Engineer: The target is a BolA family transcriptional regulator.

Target sequence: MINCMNLEKIKNLLINISQFEIIKIIDNSSSHASHKGVQGLLNNLTHVEIHVKNPNNLNRLDIHRQIYNNLNSEIELGLHSIEIKILKN

Starting minibinder: QSLFPGSSDEEIGEKSLSIFQRGRKKLSPENWEDIKHMFINNFGSLVEDLSGEEKFEKAIKDPEVLLEVYKAGSAMLEKILRRILALV

Here is the predicted structure of the unmutated complex.
């Protein structure tokens, strides 16, 4: 449940992006995380993977910039990795 | 707050480079590996096909590359740089 709420927060932060499509947001925190020091705490979102479609053929730098700029607050709170995969059209 | 208030683009690239070189010199191998992985995970697809340690090492020695990375994700690059500064 808490991980679902964290991913919904990410989805809502990206909701105003219109130049490309967010297809999927995956929480990869457990595959890269150490659970040291988080005993008894809810997991913070540290690693996300975002799949996008780029029908308008935007520059990859622009896609990265838009996603990262919209997630600045999460980066300050603990998000360490945002992996962007541009899917085939 | 910004790590580079009032800095020109050229200064941002050069200051970022300086911080990475301090980290390379001062950090333990384990901490340096963490910095490298954080950089590659976030920016590897932007900086040529960054497919290994050699390309990371080349990127952090080029202030123009670091400026381009900064423009693509300034908050994340500053997070990496602040982590280096906290550990040296």
């Amino acid at each position: 449940m808490i991980n679902c709420m964290n991913l919904e927060k990410i989805k809502n932060l990206l909701i105003n992006i219109s130049q490309f499509e967010i297809i999927k947001i995956i929480d990869n925190s457990s595959s890269h995380a150490s659970h040291k020091g988080v005993q008894g705490l809810l997991n913070n979102l540290t690693h996300v993977e975002i799949h996008v479609k780029n029908p308008n053929n935007l520059n990859r730098l622009d896609i990265h910039r838009q996603i990262y700029n919209n997630l600045n607050s999460e980066i300050e709170l603990g998000l360490h990795s945002i992996e962007i995969k541009i899917l085939k059209n | 707050q910004s790590l580079f208030p009032g800095s020109s683009d050229e200064e941002i690239g050069e200051k970022s480079l300086s911080i990475f070189q301090r980290g390379r010199k001062k950090l333990s191998p384990e901490n340096w590996e963490d910095i490298k992985h954080m950089f590659i995970n976030n920016f590897g697809s932007l900086v040529e096909d960054l497919s290994g340690e050699e390309k990371f090492e080349k990127a952090i020695k080029d202030p123009e590359v670091l400026l381009e990375v900064y423009k693509a994700g300034s908050a994340m690059l500053e997070k990496i740089l602040r982590r280096i500064l906290a550990l040296v």

Analyst: Every structure and binding effect discussed here is computed rather than measured.

Engineer: The first step is Q to N at binder position 1, a loop residue with no lasting target contact. Does the binder stick better?

Analyst: No, predicted binding stays roughly where it was. N1 makes no lasting contact either, and the starting design remains the baseline.

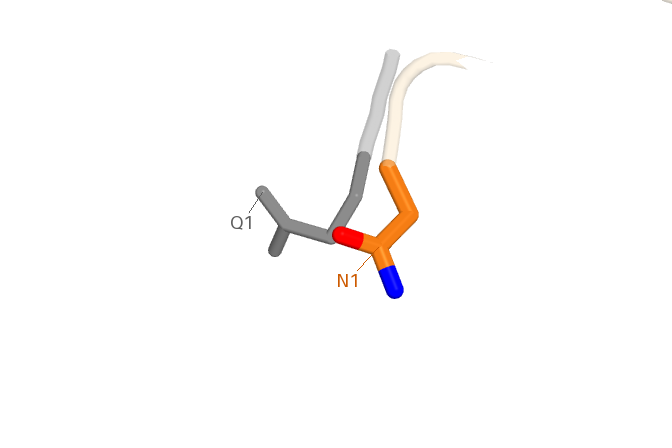
Q to N at position 1, old side chain gray and new orange; target residues, blue in close-ups, are too distant to appear. Here and below, any dashes link polar atoms that lie close in one sampled model; the text follows the consensus of the predictions, so the two can differ.

Engineer: Binder M38, in helix 2, rests against target H80. Does M to V at position 38 leave affinity intact?

Analyst: No, predicted affinity drops, so M38 stays. Valine still touches target H80, but its short, branched side chain probably fits the ring less well.

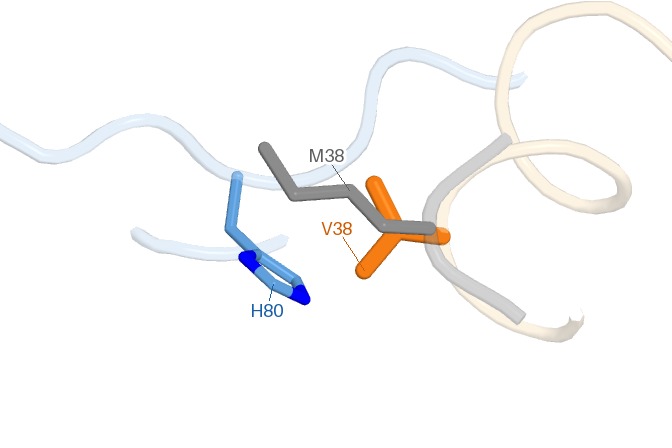
M to V at position 38, beside target H80.

Engineer: Next come M to L at position 38 and N to A at 42. M38 touches target H80. Binder N42, also in helix 2, lies against target Y68 and S81 and hydrogen-bonds to Y68 and the backbone of H80 and I82. What is the expected outcome?

Analyst: Binding is likely much impaired, with no reliable bound arrangement. Alanine cannot make asparagine's side-chain hydrogen bonds, a plausible cause, though neither replacement is isolated.

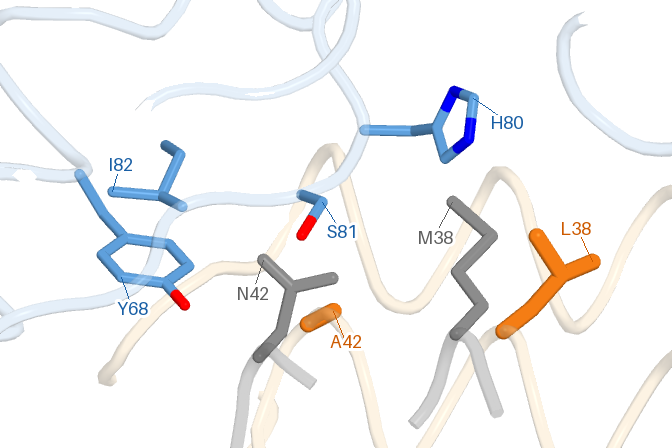
N to A at 42 and M to L at 38, with target Y68, H80, S81 and I82.

Engineer: Binder K71, in helix 4, grazes target R65, while M76, in helix 5, nestles against target Y68, I75, H80 and I82. Do K to M at position 71 and M to Q at 76 reduce the hold?

Analyst: Yes, the predicted hold is greatly reduced, and no dependable complex emerges. A polar amide at 76 may suit that largely hydrophobic patch poorly, though 71 could contribute.

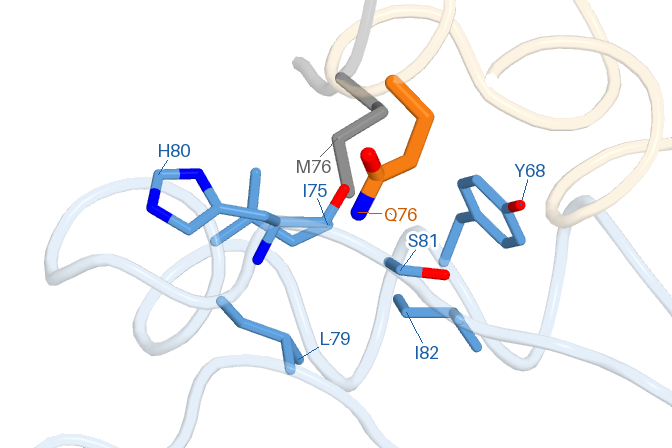
M to Q at 76, with target Y68, I75, H80 and I82.

Engineer: Take S to I at position 45, L to Y at 46, E to P at 68 and K to N at 71. L46 sits against target L61 and H64. S45 only brushes target R60 and H64, as E68 does target L61 and K71 target R65. Does binding rise?

Analyst: No, computed binding falls sharply, leaving the binder's placement uncertain. Tyrosine may crowd the leucine site and proline may distort helix 4, but the effects cannot be separated.

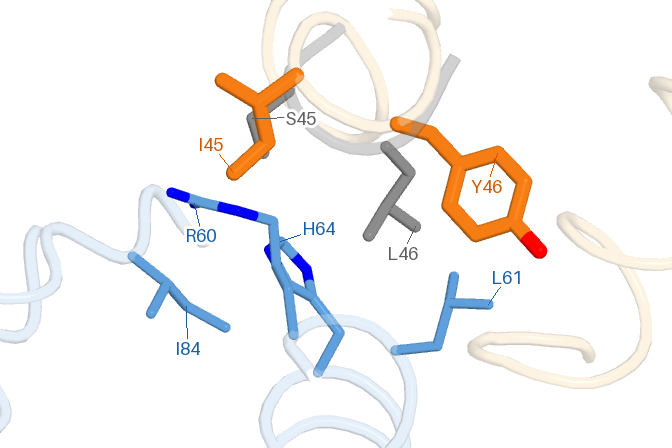
S to I at 45 and L to Y at 46, overlaid on the earlier pose near target R60, L61, H64 and I84.

Engineer: Does the binder stick better with M to R at position 38, beside target H80, and L to Y at 46, beside target L61 and H64?

Analyst: No, predicted binding is far worse, without a trustworthy fit. Added charge at 38, a bulky ring at 46, or both could disturb the packing.

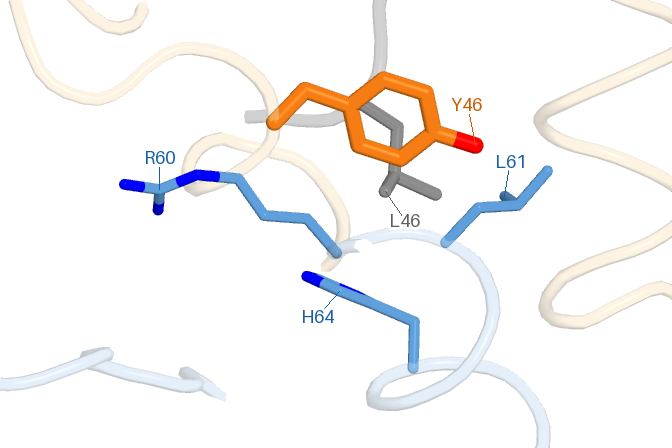
L to Y at 46, with target R60, L61 and H64.

Engineer: Binder N42 bonds to target Y68, H80 and I82, and binder A72 skims target L61, H64, R65 and Y68. Do N to L at position 42 and A to N at 72 leave affinity intact?

Analyst: No, modelled affinity drops steeply, and the docking is unresolved. Leucine is about asparagine's size but lacks its amide, so lost hydrogen bonds are a likely factor. The larger residue at 72 may also interfere.

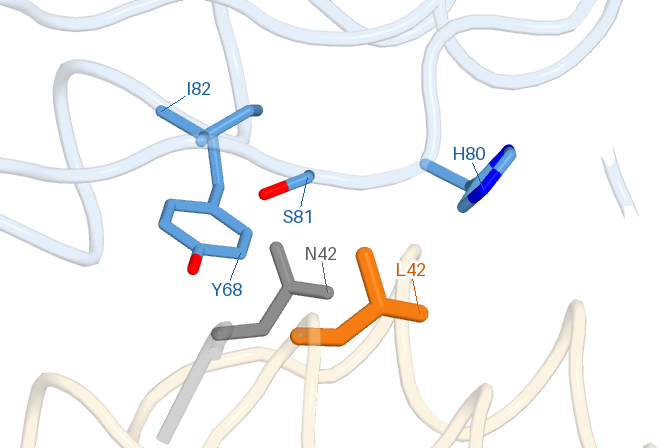
N to L at 42, with target Y68, H80, S81 and I82.

Engineer: Binder A75, in helix 5, just reaches target N72 and I75. What is expected from A to L at position 75?

Analyst: Binding is likely improved, and this becomes the baseline. L75 settles against target N72 and E76. The longer side chain probably covers helix surface that alanine leaves open, since even polar residues offer carbon atoms for packing.

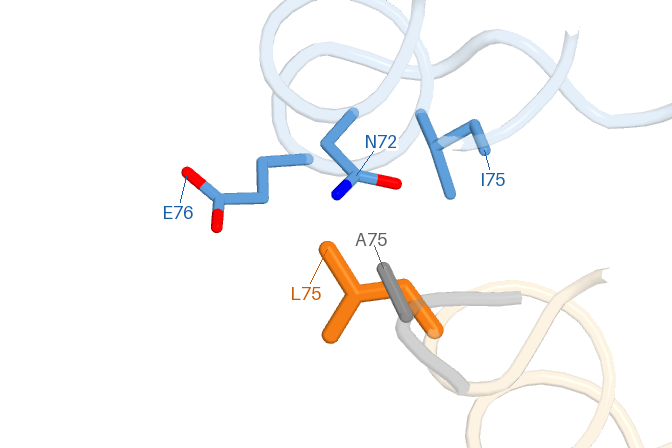
A to L at 75, with target N72, I75 and E76.

Engineer: Now L to E at position 46, K to W at 71, L to V at 75 and K to V at 79. L46 contacts target L61 and H64, K71 grazes target R65, L75 meets target N72 and E76, and K79 hydrogen-bonds to the target backbone at I75 and L79. Is the hold reduced?

Analyst: Yes, the predicted hold is far weaker, with no credible bound structure. Charge beside target L61 and loss of lysine's bonds are possible reasons, neither isolated.

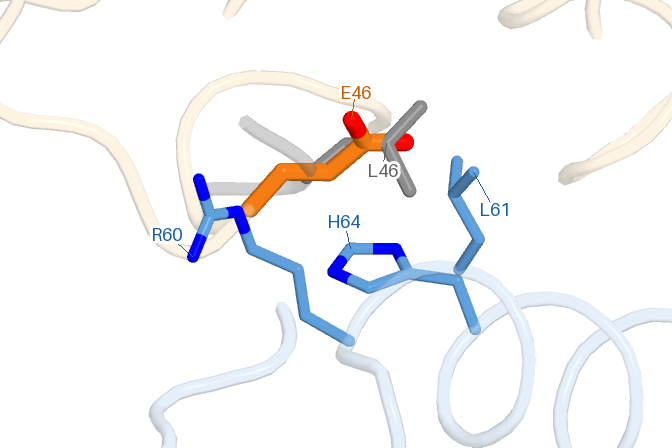
L to E at 46, overlaid on the earlier pose near target R60, L61 and H64.

Engineer: Consider M to Q at position 38, N to D at 42, S to G at 45 and V to G at 47. M38 touches target H80, N42 bonds to target Y68, H80 and I82, and S45 now bonds to target H64 and the I84 backbone. V47 has no stable contact. Does binding rise?

Analyst: No, it falls heavily in the prediction, and no clear placement remains. Aspartate lacks asparagine's side-chain hydrogen-bond donor, and the glycines may loosen the end of helix 2.

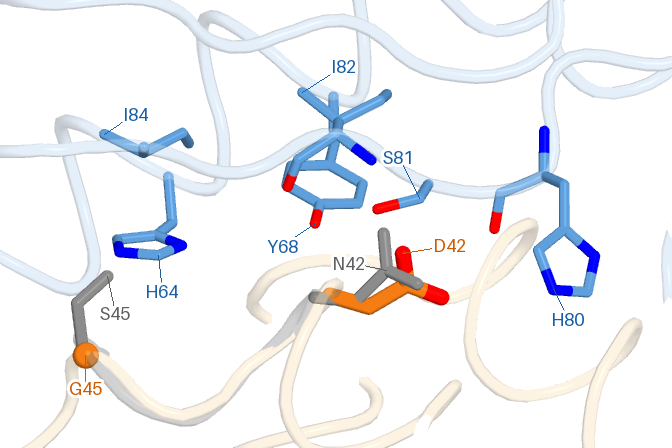
N to D at 42 and S to G at 45, overlaid on the earlier pose near target H64, Y68, H80, I82 and I84.

Engineer: Binder S16, in helix 1, has no stable contact, and M38 leans on target H80. Do S to A at position 16 and M to Q at 38 make the binder stick better?

Analyst: Yes, predicted binding improves, and both enter the baseline. Q38 still lies against target H80 and adds hydrogen bonds to its side chain and backbone. Binder E48 also gains a salt bridge to target R60. Glutamine's combination of reach and a polar tip is a plausible explanation, although A16, still without contact, might help by stabilizing its helix.

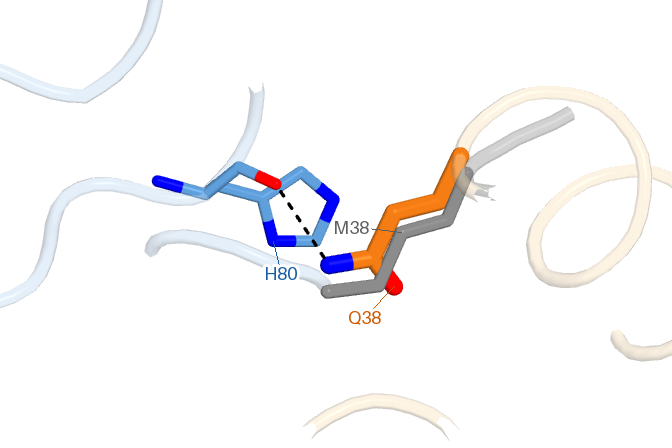
M to Q at 38, beside target H80.

Engineer: Is affinity intact after N to S at position 42, which bonds to target Y68, H80 and I82, and L to M at 46, which touches target L61 and H64?

Analyst: No, computed affinity drops greatly, and the complex is poorly defined. Serine is polar but probably too short to bridge asparagine's partners. Methionine may share the blame.

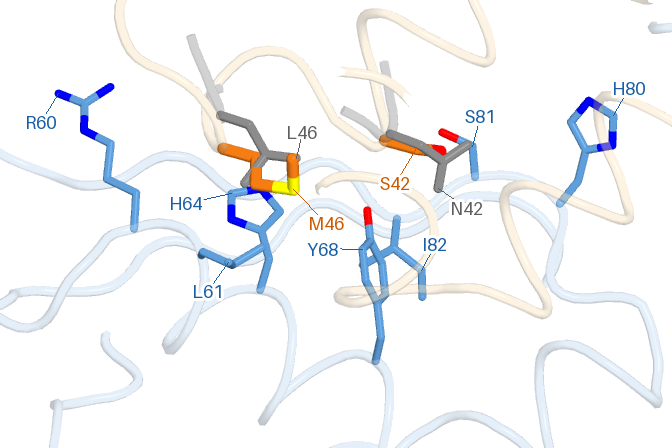
N to S at 42 and L to M at 46, with target L61, H64, Y68, H80 and I82.

Engineer: Binder L46 rests on target L61 and H64, while A72 skims those and target R65 and Y68. What should follow from L to S at position 46 and A to V at 72?

Analyst: Binding is likely far below the baseline. S46 touches target H64 and bonds through its backbone to target R60, but loses target L61. V72 meets target L61 and H64, and binder E48 loses its salt bridge. Valine apparently fails to make up for leucine's packing, or is itself disruptive.

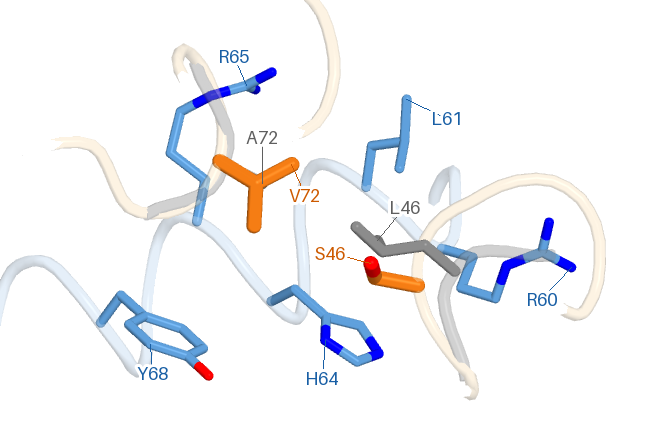
A to V at 72 and L to S at 46, with target R60, L61, H64, R65 and Y68.

Engineer: Next are S to A at position 7, V to S at 47, K to L at 71 and G to S at 73. S7 and V47 lack stable contacts, K71 grazes target R65, and G73 grazes target Y68. Is the hold reduced?

Analyst: No, the predicted hold becomes firmer, and all four join the baseline. L71 lies against target L61 and bonds through its backbone to target R65. S73 rests on target Y68, S47 brushes target R60, and A7 remains unengaged.

Elsewhere, binder S45 gains packing against target I84, and the L46 backbone bonds to target H64, while E48 loses its salt bridge and M76 loses target I82. Closer packing along the target helix may outweigh those losses, but no single replacement can be credited.

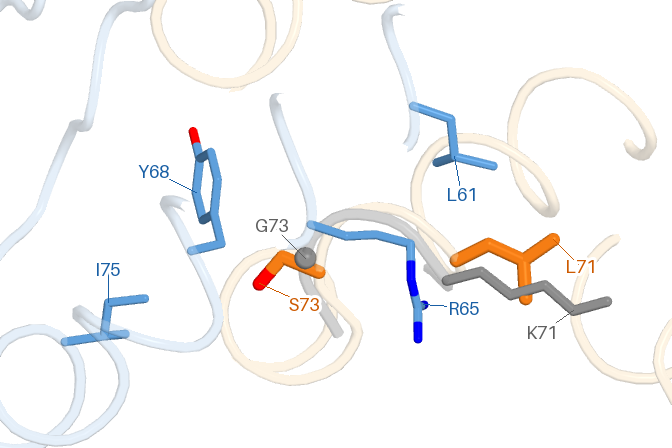
K to L at 71 and G to S at 73, with target L61, R65, Y68 and I75.

Engineer: Binder L46 engages target L61 and H64, and K79 bonds to the target backbone at I75 and L79. Does binding rise after L to Y at position 46 and K to E at 79?

Analyst: No, predicted binding falls steeply, with no convincing arrangement. Glutamate cannot donate hydrogen bonds to backbone carbonyls as lysine can, and tyrosine may again be too bulky.

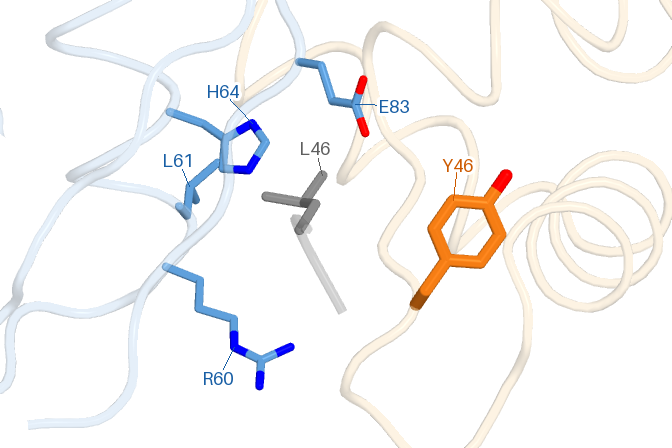
L to Y at 46, overlaid on the earlier pose near target R60, L61, H64 and E83.

Engineer: Take S to N at position 45, S to Q at 47, L to M at 75 and R to S at 83. S45 engages target I84, S47 brushes target R60, L75 covers target N72, I75 and E76, and R83 leans on target H80. Does the binder stick better?

Analyst: No, modelled binding worsens. Q47 and M75 keep the same partners, and N45 bonds to target R60 and the I84 backbone. However, packing on target I84 disappears, S83 misses target H80, and binder L46 loses its backbone bond. Any of these losses could contribute.

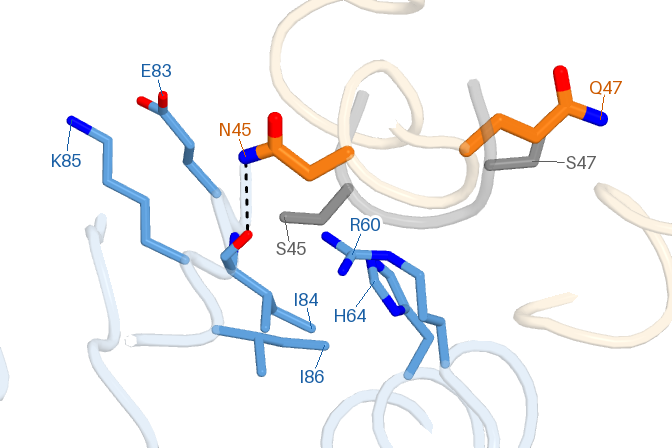
S to N at 45 and S to Q at 47, with target R60, H64 and E83 through I86.

Engineer: Binder M76 sits against target Y68, I75 and H80. Does M to H at position 76 preserve affinity?

Analyst: No, predicted affinity drops sharply from this replacement alone, and the binder has no reliable placement. A rigid, polar ring probably cannot mould to this patch as flexible, nonpolar methionine does.

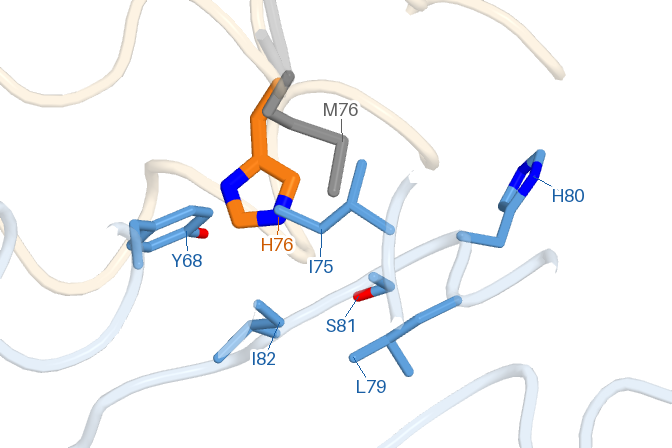
M to H at 76, overlaid on the earlier pose near target Y68, I75, H80 and I82.

Engineer: Consider Q to R at position 38, N to Y at 42, L to H at 75 and M to G at 76. Q38 bonds to target H80, and N42 to target Y68, H80 and I82. L75 covers target N72, I75 and E76, and M76 target Y68, I75 and H80. What is expected?

Analyst: Binding is likely severely impaired, with no well-defined complex. Removing the amides and the nonpolar packing together probably dismantles the centre of the interface.

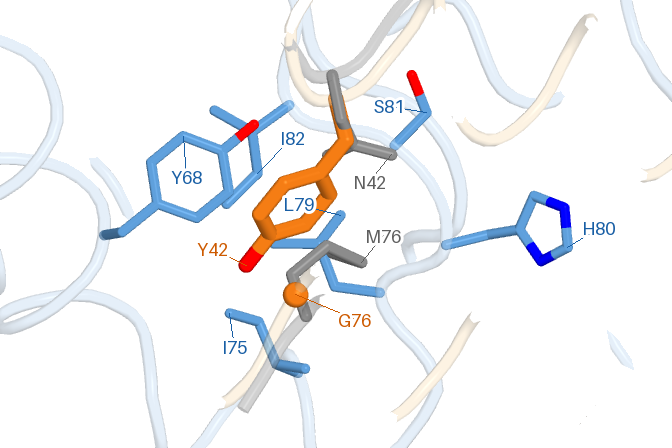
N to Y at 42 and M to G at 76, overlaid on the earlier pose near target Y68, I75, H80 and I82.

Engineer: Which design is best overall?

Analyst: The baseline from step 14, predicted to bind far better than the start. It carries A7, A16, Q38, S47, L71, S73 and L75.

Final sequence: QSLFPGASDEEIGEKALSIFQRGRKKLSPENWEDIKHQFINNFGSLSEDLSGEEKFEKAIKDPEVLLEVYLASSLMLEKILRRILALV

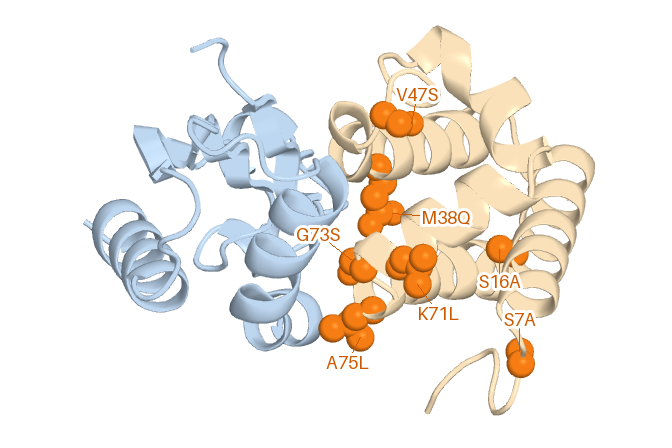
The final complex, target pale blue and binder pale orange, with side chains that differ from the start as orange spheres.

Engineer: What does this target want from a binder?

Analyst: The predictions favor hydrogen bonds to the target backbone, flanked by nonpolar packing. On the binder, that means neutral amides at 38 and 42 for target H80, I82 and the Y68 side chain, a small hydroxyl residue at 45 for target I84, and lysine at 79 for target I75 and L79. Flexible M76 suits the patch around target Y68 and I75, while leucines at 46, 71 and 75 cover the target helix. Binder S73 and R83 add packing.

The clearest things to avoid are histidine at 76 and valine at 38, each unfavorable alone. Every variant replacing binder N42, L46 or K79 is also predicted to bind far worse, though always alongside other replacements, so the predictions favor keeping them without establishing each one's share.